# Redesigning a nanobody against a Phytophthora DUF6818 protein

The target is a DUF6818 domain-containing protein from Phytophthora: MVQRGRRAGYHNYSVNEQMLLCTVAAEVKPLGRNMWEEVALEYNSRRGRSWLERDYDSLRRKFRNLYGKTKPTGNNDGFPPKLRPIALAHEVQYAIEMKGGAHVA

The starting binder is a nanobody: QVQLVESGGGLVQAGGSLRLSCVVSGSVFSIYIVGWYRQAPGKQRELVAAILPLGSTFYVDSVKGRFTISKDNAKKTVYLQMNSLKPEDTADYFCNLLTFSRGFDEVWGQGTQVTVSS

Every structure and binding effect here is computed, not measured. Residues are numbered sequentially along each chain, not by an antibody scheme.

The binder lies across target helices and a neighbouring loop. Its CDR2 surrounds target Glu91: Leu52 and Leu54 pack against it, while the backbone of residues 54 to 56 and the Ser56 side chain supply hydrogen bonds. Binder Leu47, Ala50, Leu52 and Phe58 gather around target Phe79. In CDR3, Leu98 meets target Arg84, and Phe100 rests on the helix bearing target Met19. This design is the first lead.

1. Problem: After p.Phe100Met, does the binder bind more or less avidly? Solution: Less avidly, by prediction. Methionine still touches target Met19, Leu20 and Thr23, but loses the contact with target Asn16 and a backbone hydrogen bond to target Arg46. In this setting, the broad ring probably covers the helix better.

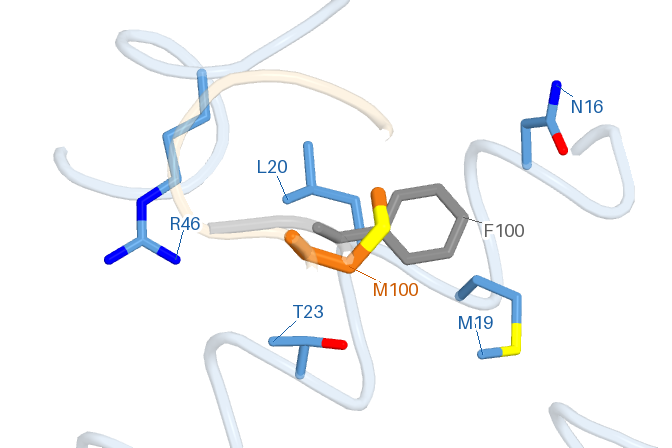
Mutation p.Phe100Met near target Met19 and Arg46, with the old side chain gray, the new one orange and target residues blue. Dashes in these pictures mark polar contacts in a single prediction; the text goes by what most predictions agree on, which may be fewer bonds.

2. Problem: How does the p.Ile33Tyr variant bind compared with the current lead? Solution: About equally well in the model, so it is not kept. Binder Ile33 only grazes the target, whereas tyrosine lies against target Phe79 and hydrogen-bonds to target Arg84. Losses elsewhere, including binder Leu52's contact with target Glu91, may offset the gains.

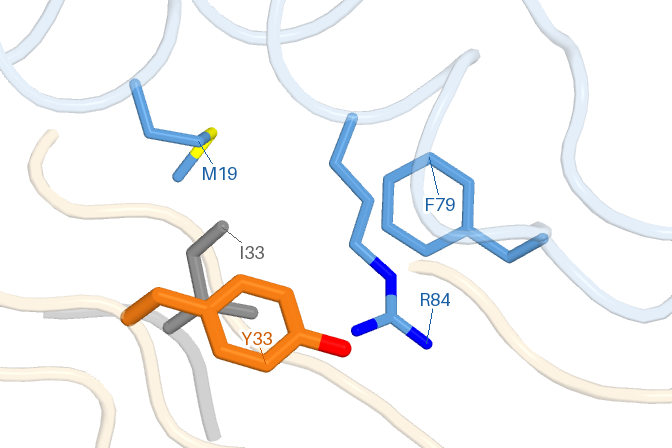
Mutation p.Ile33Tyr beside target Met19, Phe79 and Arg84.

3. Problem: Is the p.Phe58Tyr variant predicted to bind more strongly? Solution: No, it appears comparable, and the lead stands. The added hydroxyl allows a hydrogen bond to the backbone of target Pro72, but contact with target Gly74 goes. Either ring reaches target Phe79 and Ala87, suggesting an even trade.

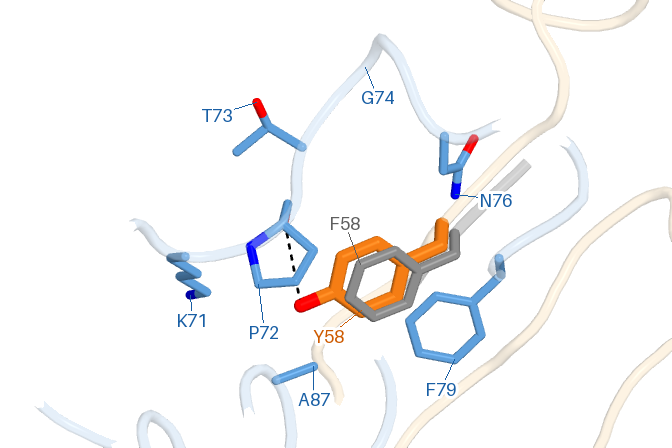
Mutation p.Phe58Tyr beside target Pro72, Gly74 and Phe79.

4. Problem: Is there any binding benefit from p.Ile31Leu, p.Phe58Val and p.Phe100Met together? Solution: Yes, a predicted benefit, and this becomes the current lead. Binder residue 31 shifts from target Thr23 and Ala26 to Glu27, the smaller Val58 retains only target Thr73, and Met100 reaches target Leu88. Elsewhere, binder Leu54 gains contact with target Val92, and binder Asp61 hydrogen-bonds to target Asn75. The binder may settle differently, but no single mutation can take the credit.

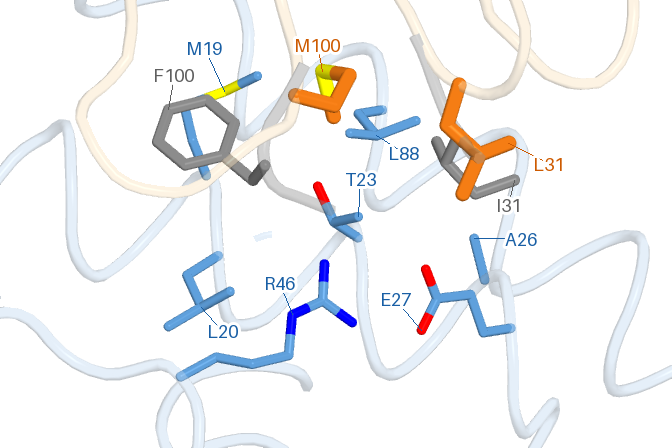
Mutations p.Phe100Met and p.Ile31Leu near target Met19, Thr23, Glu27 and Leu88.

5. Problem: After p.Leu54Arg, p.Ser56Asn and p.Met100Lys, is binding more or less avid? Solution: Far less avid, the prediction suggests, with no reliable placement on the target. In the lead, binder Leu54 and Ser56 hold target Glu91, and Met100 touches target Met19 and Leu88. Positive charges may suit these packing sites poorly, even beside a glutamate.

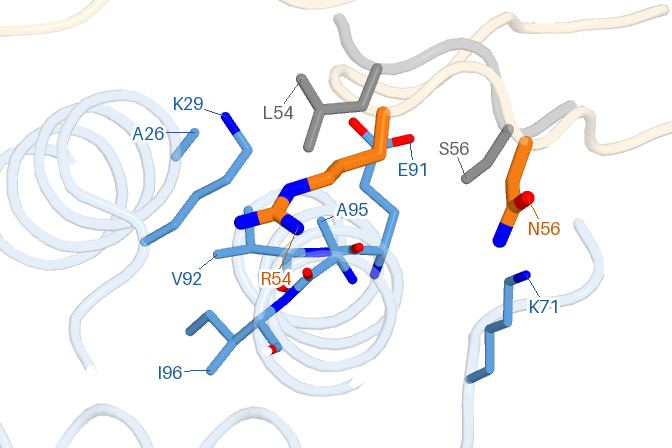
Mutations p.Leu54Arg and p.Ser56Asn, laid onto the lead's pose near target Glu91 and Val92.

6. Problem: Describe how the p.Leu52Val variant binds compared with the current lead. Solution: It is predicted to bind far more weakly, and its position is uncertain. Binder Leu52 contacts target Ala87, Leu88 and Glu91. Valine is also hydrophobic, but is shorter and branches nearer the backbone, so it probably cannot fill that space.

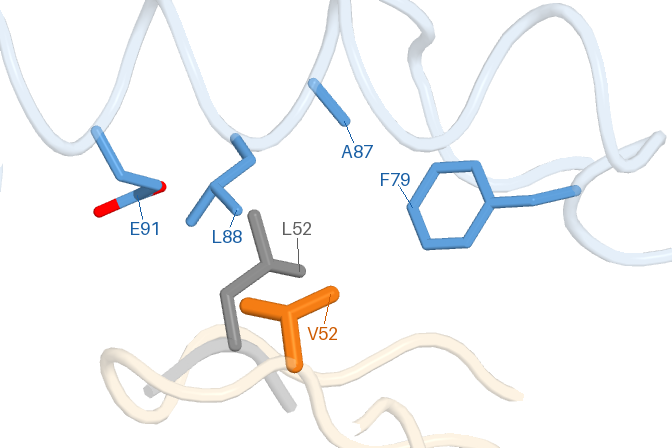
Mutation p.Leu52Val beside target Ala87, Leu88 and Glu91.

7. Problem: Is the variant with p.Leu54Trp and p.Ser56Gly predicted to bind more strongly? Solution: No, it appears far weaker, and no dependable complex emerges. Glycine removes the hydroxyl that bonds to target Glu91, while tryptophan may be too bulky for leucine's place against target Val92. Either could be responsible.

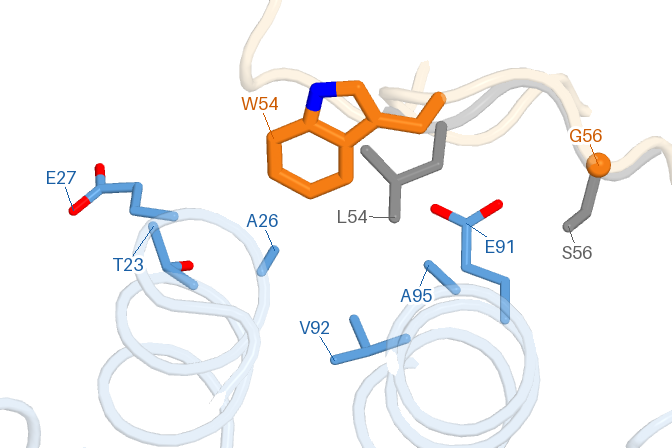
Mutations p.Leu54Trp and p.Ser56Gly, overlaid on the lead's pose near target Glu91 and Val92.

8. Problem: Does binding benefit from p.Leu31Ile, p.Leu52Val and p.Asn96Lys? Solution: No, they are a large predicted liability, leaving the new contacts unresolved. Shortening binder Leu52 beside target Leu88 is already very costly alone. Binder Asn96 only brushes target Arg84, but lysine there might add charge repulsion. The effect of changing binder Leu31, beside target Glu27, cannot be separated.

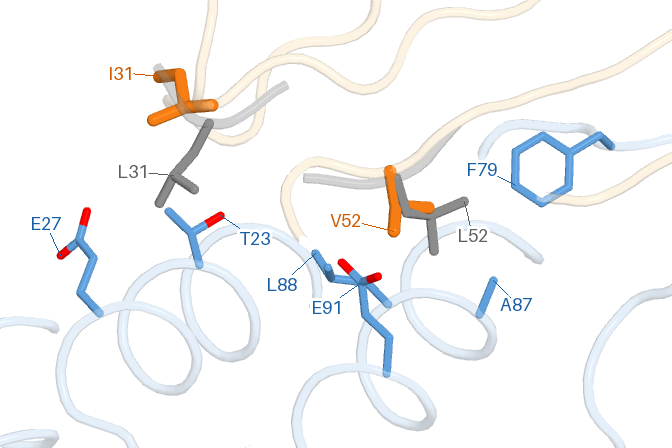
Mutations p.Leu52Val and p.Leu31Ile, placed on the lead's pose near target Glu27, Leu88 and Glu91.

9. Problem: After p.Leu54Gln, does the binder hold on more or less avidly? Solution: Much less avidly in the model, which finds no convincing fit. Binder Leu54 packs against target Glu91 and Val92. Glutamine could in principle keep the backbone hydrogen bond, so the loss points to leucine's shape and nonpolar surface.

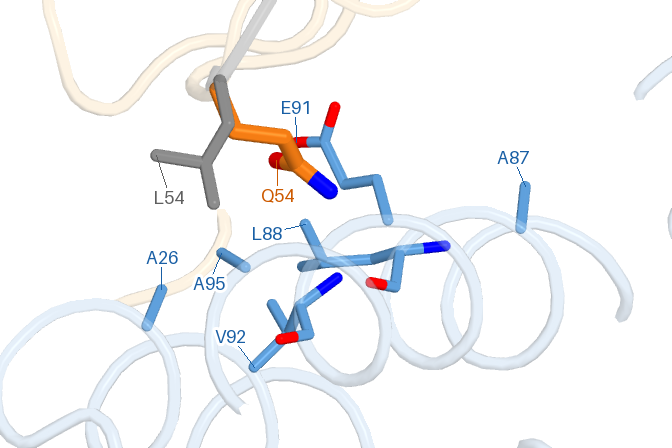
Mutation p.Leu54Gln, laid onto the lead's pose near target Glu91 and Val92.

10. Problem: How does the variant with p.Leu54Asn and p.Phe104Ile compare with the current lead? Solution: Its computed binding is far weaker, with no trustworthy arrangement. A short polar residue replaces the leucine against target Val92, and the ring covering target Asn16, Met19 and Pro81 disappears. Both mutations plausibly cost packing.

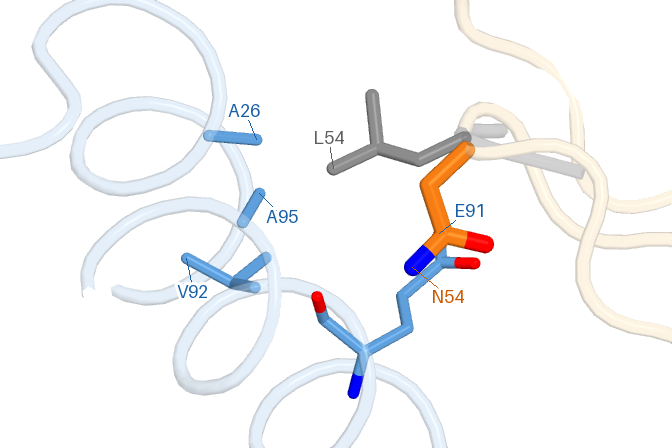
Mutation p.Leu54Asn, overlaid on the lead's pose near target Glu91 and Val92.

11. Problem: Is the variant with p.Ala50Val and p.Val58Phe predicted to bind more strongly? Solution: Yes, it appears to, and it becomes the current lead. Binder Val50 keeps alanine's contact with target Phe79, and the restored Phe58 reaches target Gly74 and Phe79 as well as Thr73. Binder Leu47 gains target Gly78, although binder Leu31 loses its packing against target Glu27. Together, the mutations probably enclose the target loop more snugly.

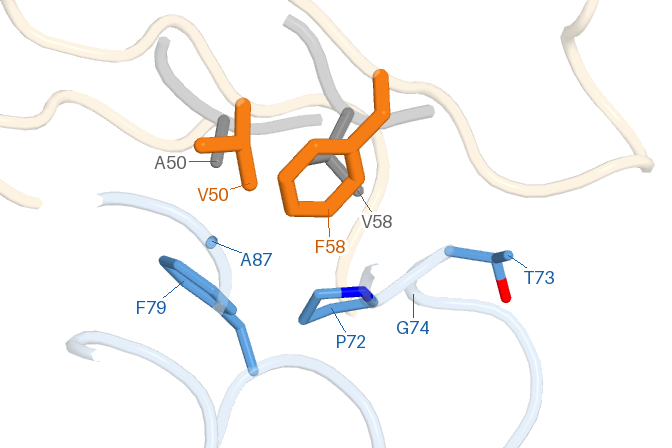
Mutations p.Val58Phe and p.Ala50Val beside target Thr73, Gly74 and Phe79.

12. Problem: Is there any binding benefit from p.Leu98Ile? Solution: Yes, a predicted benefit, and the mutation joins the current lead. Both side chains rest against target Arg84, so the contacts do not explain the gain.

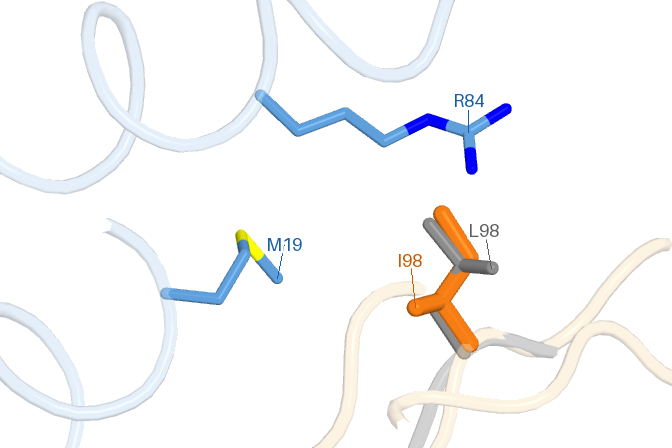
Mutation p.Leu98Ile beside target Met19 and Arg84.

13. Problem: After p.Leu52Phe, is binding more or less avid? Solution: Less avid, by prediction. The ring keeps target Ala87 and adds Phe79 and Leu88, but gives up Glu91. Binder Ile33, Val60 and Asp61 also lose packing, suggesting that the extra bulk disturbs the wider fit.

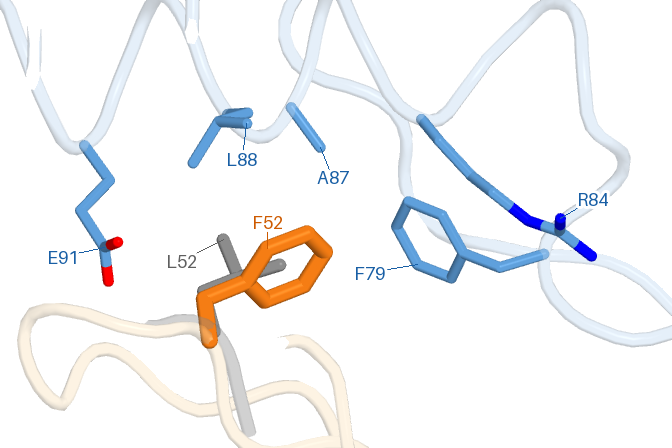
Mutation p.Leu52Phe among target Phe79, Ala87, Leu88 and Glu91.

14. Problem: Describe binding with p.Leu31Pro, p.Leu52Lys and p.Phe58Leu compared with the current lead. Solution: It is expected to be far weaker, and the binder cannot be placed reliably. Lysine brings charge to the packing site at target Ala87, and leucine replaces the ring against target Phe79. Binder residue 31 makes little contact, but proline could distort CDR1.

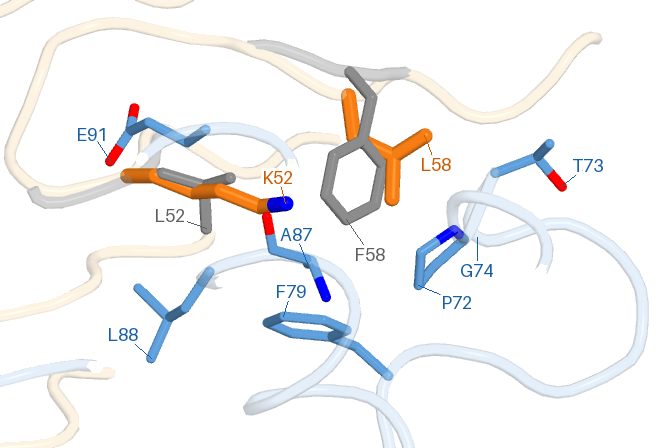
Mutations p.Phe58Leu and p.Leu52Lys, placed on the lead's pose near target Phe79, Ala87 and Glu91.

15. Problem: Is the variant with p.Pro53Ala, p.Leu54Lys and p.Tyr59Phe predicted to bind more strongly? Solution: No, it appears far weaker, with no clear binding geometry. It loses the rigid proline against target Leu88 and the leucine against target Val92. Binder Tyr59 only skims target Thr73, making it a less likely cause.

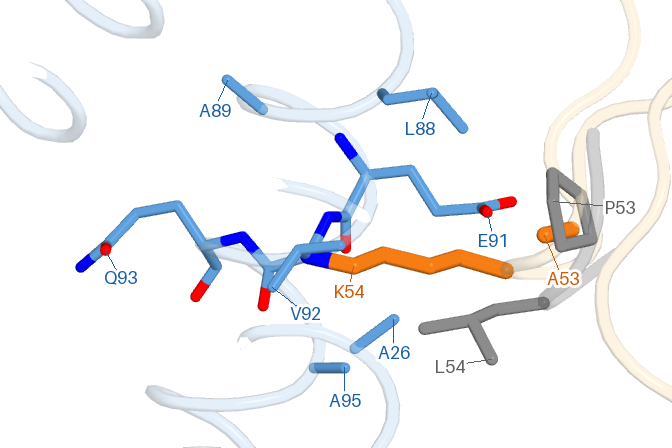
Mutations p.Leu54Lys and p.Pro53Ala, laid onto the lead's pose near target Leu88, Glu91 and Val92.

16. Problem: Does binding benefit from p.Leu31Ile and p.Val50Ala? Solution: No, the pair is a large predicted liability. Ile31 packs against target Thr23, Ala26 and Glu27, which leucine only grazes, but Ala50 loses valine's hold on target Phe79. Other contacts form, while binder Val60 and Asp61 lose packing on the target loop. Filling the space at binder position 50 may matter more than added CDR1 contact, though neither mutation is isolated.

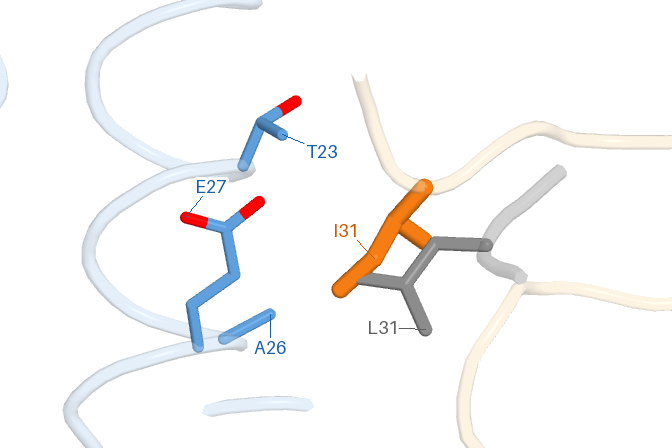
Mutation p.Leu31Ile beside target Thr23, Ala26 and Glu27.

17. Problem: After p.Leu54Ile, p.Phe58Val and p.Glu106Val, is binding more or less avid? Solution: Far less avid in the model, which settles on no credible complex. The mutations alter the branching against target Val92, remove the ring against target Phe79 and eliminate the charge that forms a salt bridge with target Arg84. Any of these could contribute.

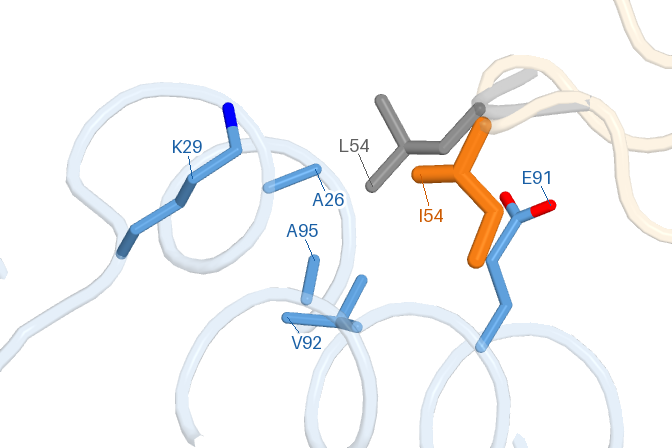
Mutation p.Leu54Ile, overlaid on the lead's pose near target Glu91 and Val92.

The best design is variant 12, carrying p.Ile31Leu, p.Ala50Val, p.Leu98Ile and p.Phe100Met. It is predicted to bind far better than the start, with a confidently modelled interface.

Its sequence is: QVQLVESGGGLVQAGGSLRLSCVVSGSVFSLYIVGWYRQAPGKQRELVAVILPLGSTFYVDSVKGRFTISKDNAKKTVYLQMNSLKPEDTADYFCNLITMSRGFDEVWGQGTQVTVSS

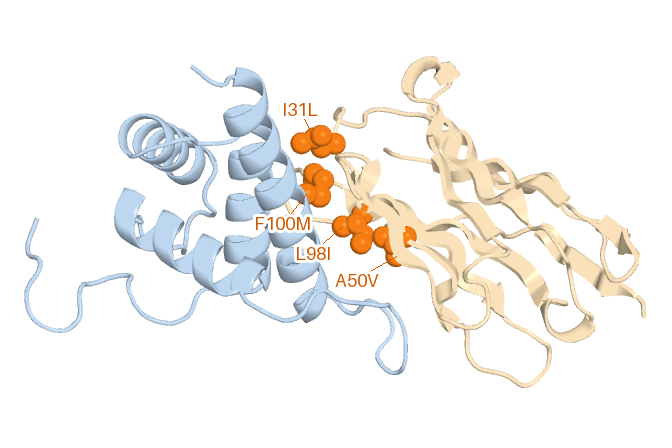
The final complex, with the target pale blue, the binder pale orange and side chains that differ from the start as orange spheres.

The predictions favor a closely fitted CDR2 around target Glu91, with leucines at binder positions 52 and 54, Pro53 against target Leu88, and hydrogen bonds from the loop backbone and Ser56. Around target Phe79 they favor hydrophobic cover from binder Leu47, Val50 and Phe58, with binder Asp61 bonding to nearby target Asn75. In CDR3, the preferred design sets Ile98 and acidic Glu106 against target Arg84, and nonpolar Met100 and Phe104 against target Met19.

They argue against shrinking or enlarging binder Leu52 and against replacing binder Leu54, although only glutamine is tested there alone. Added contacts appear to offer little when they displace existing ones.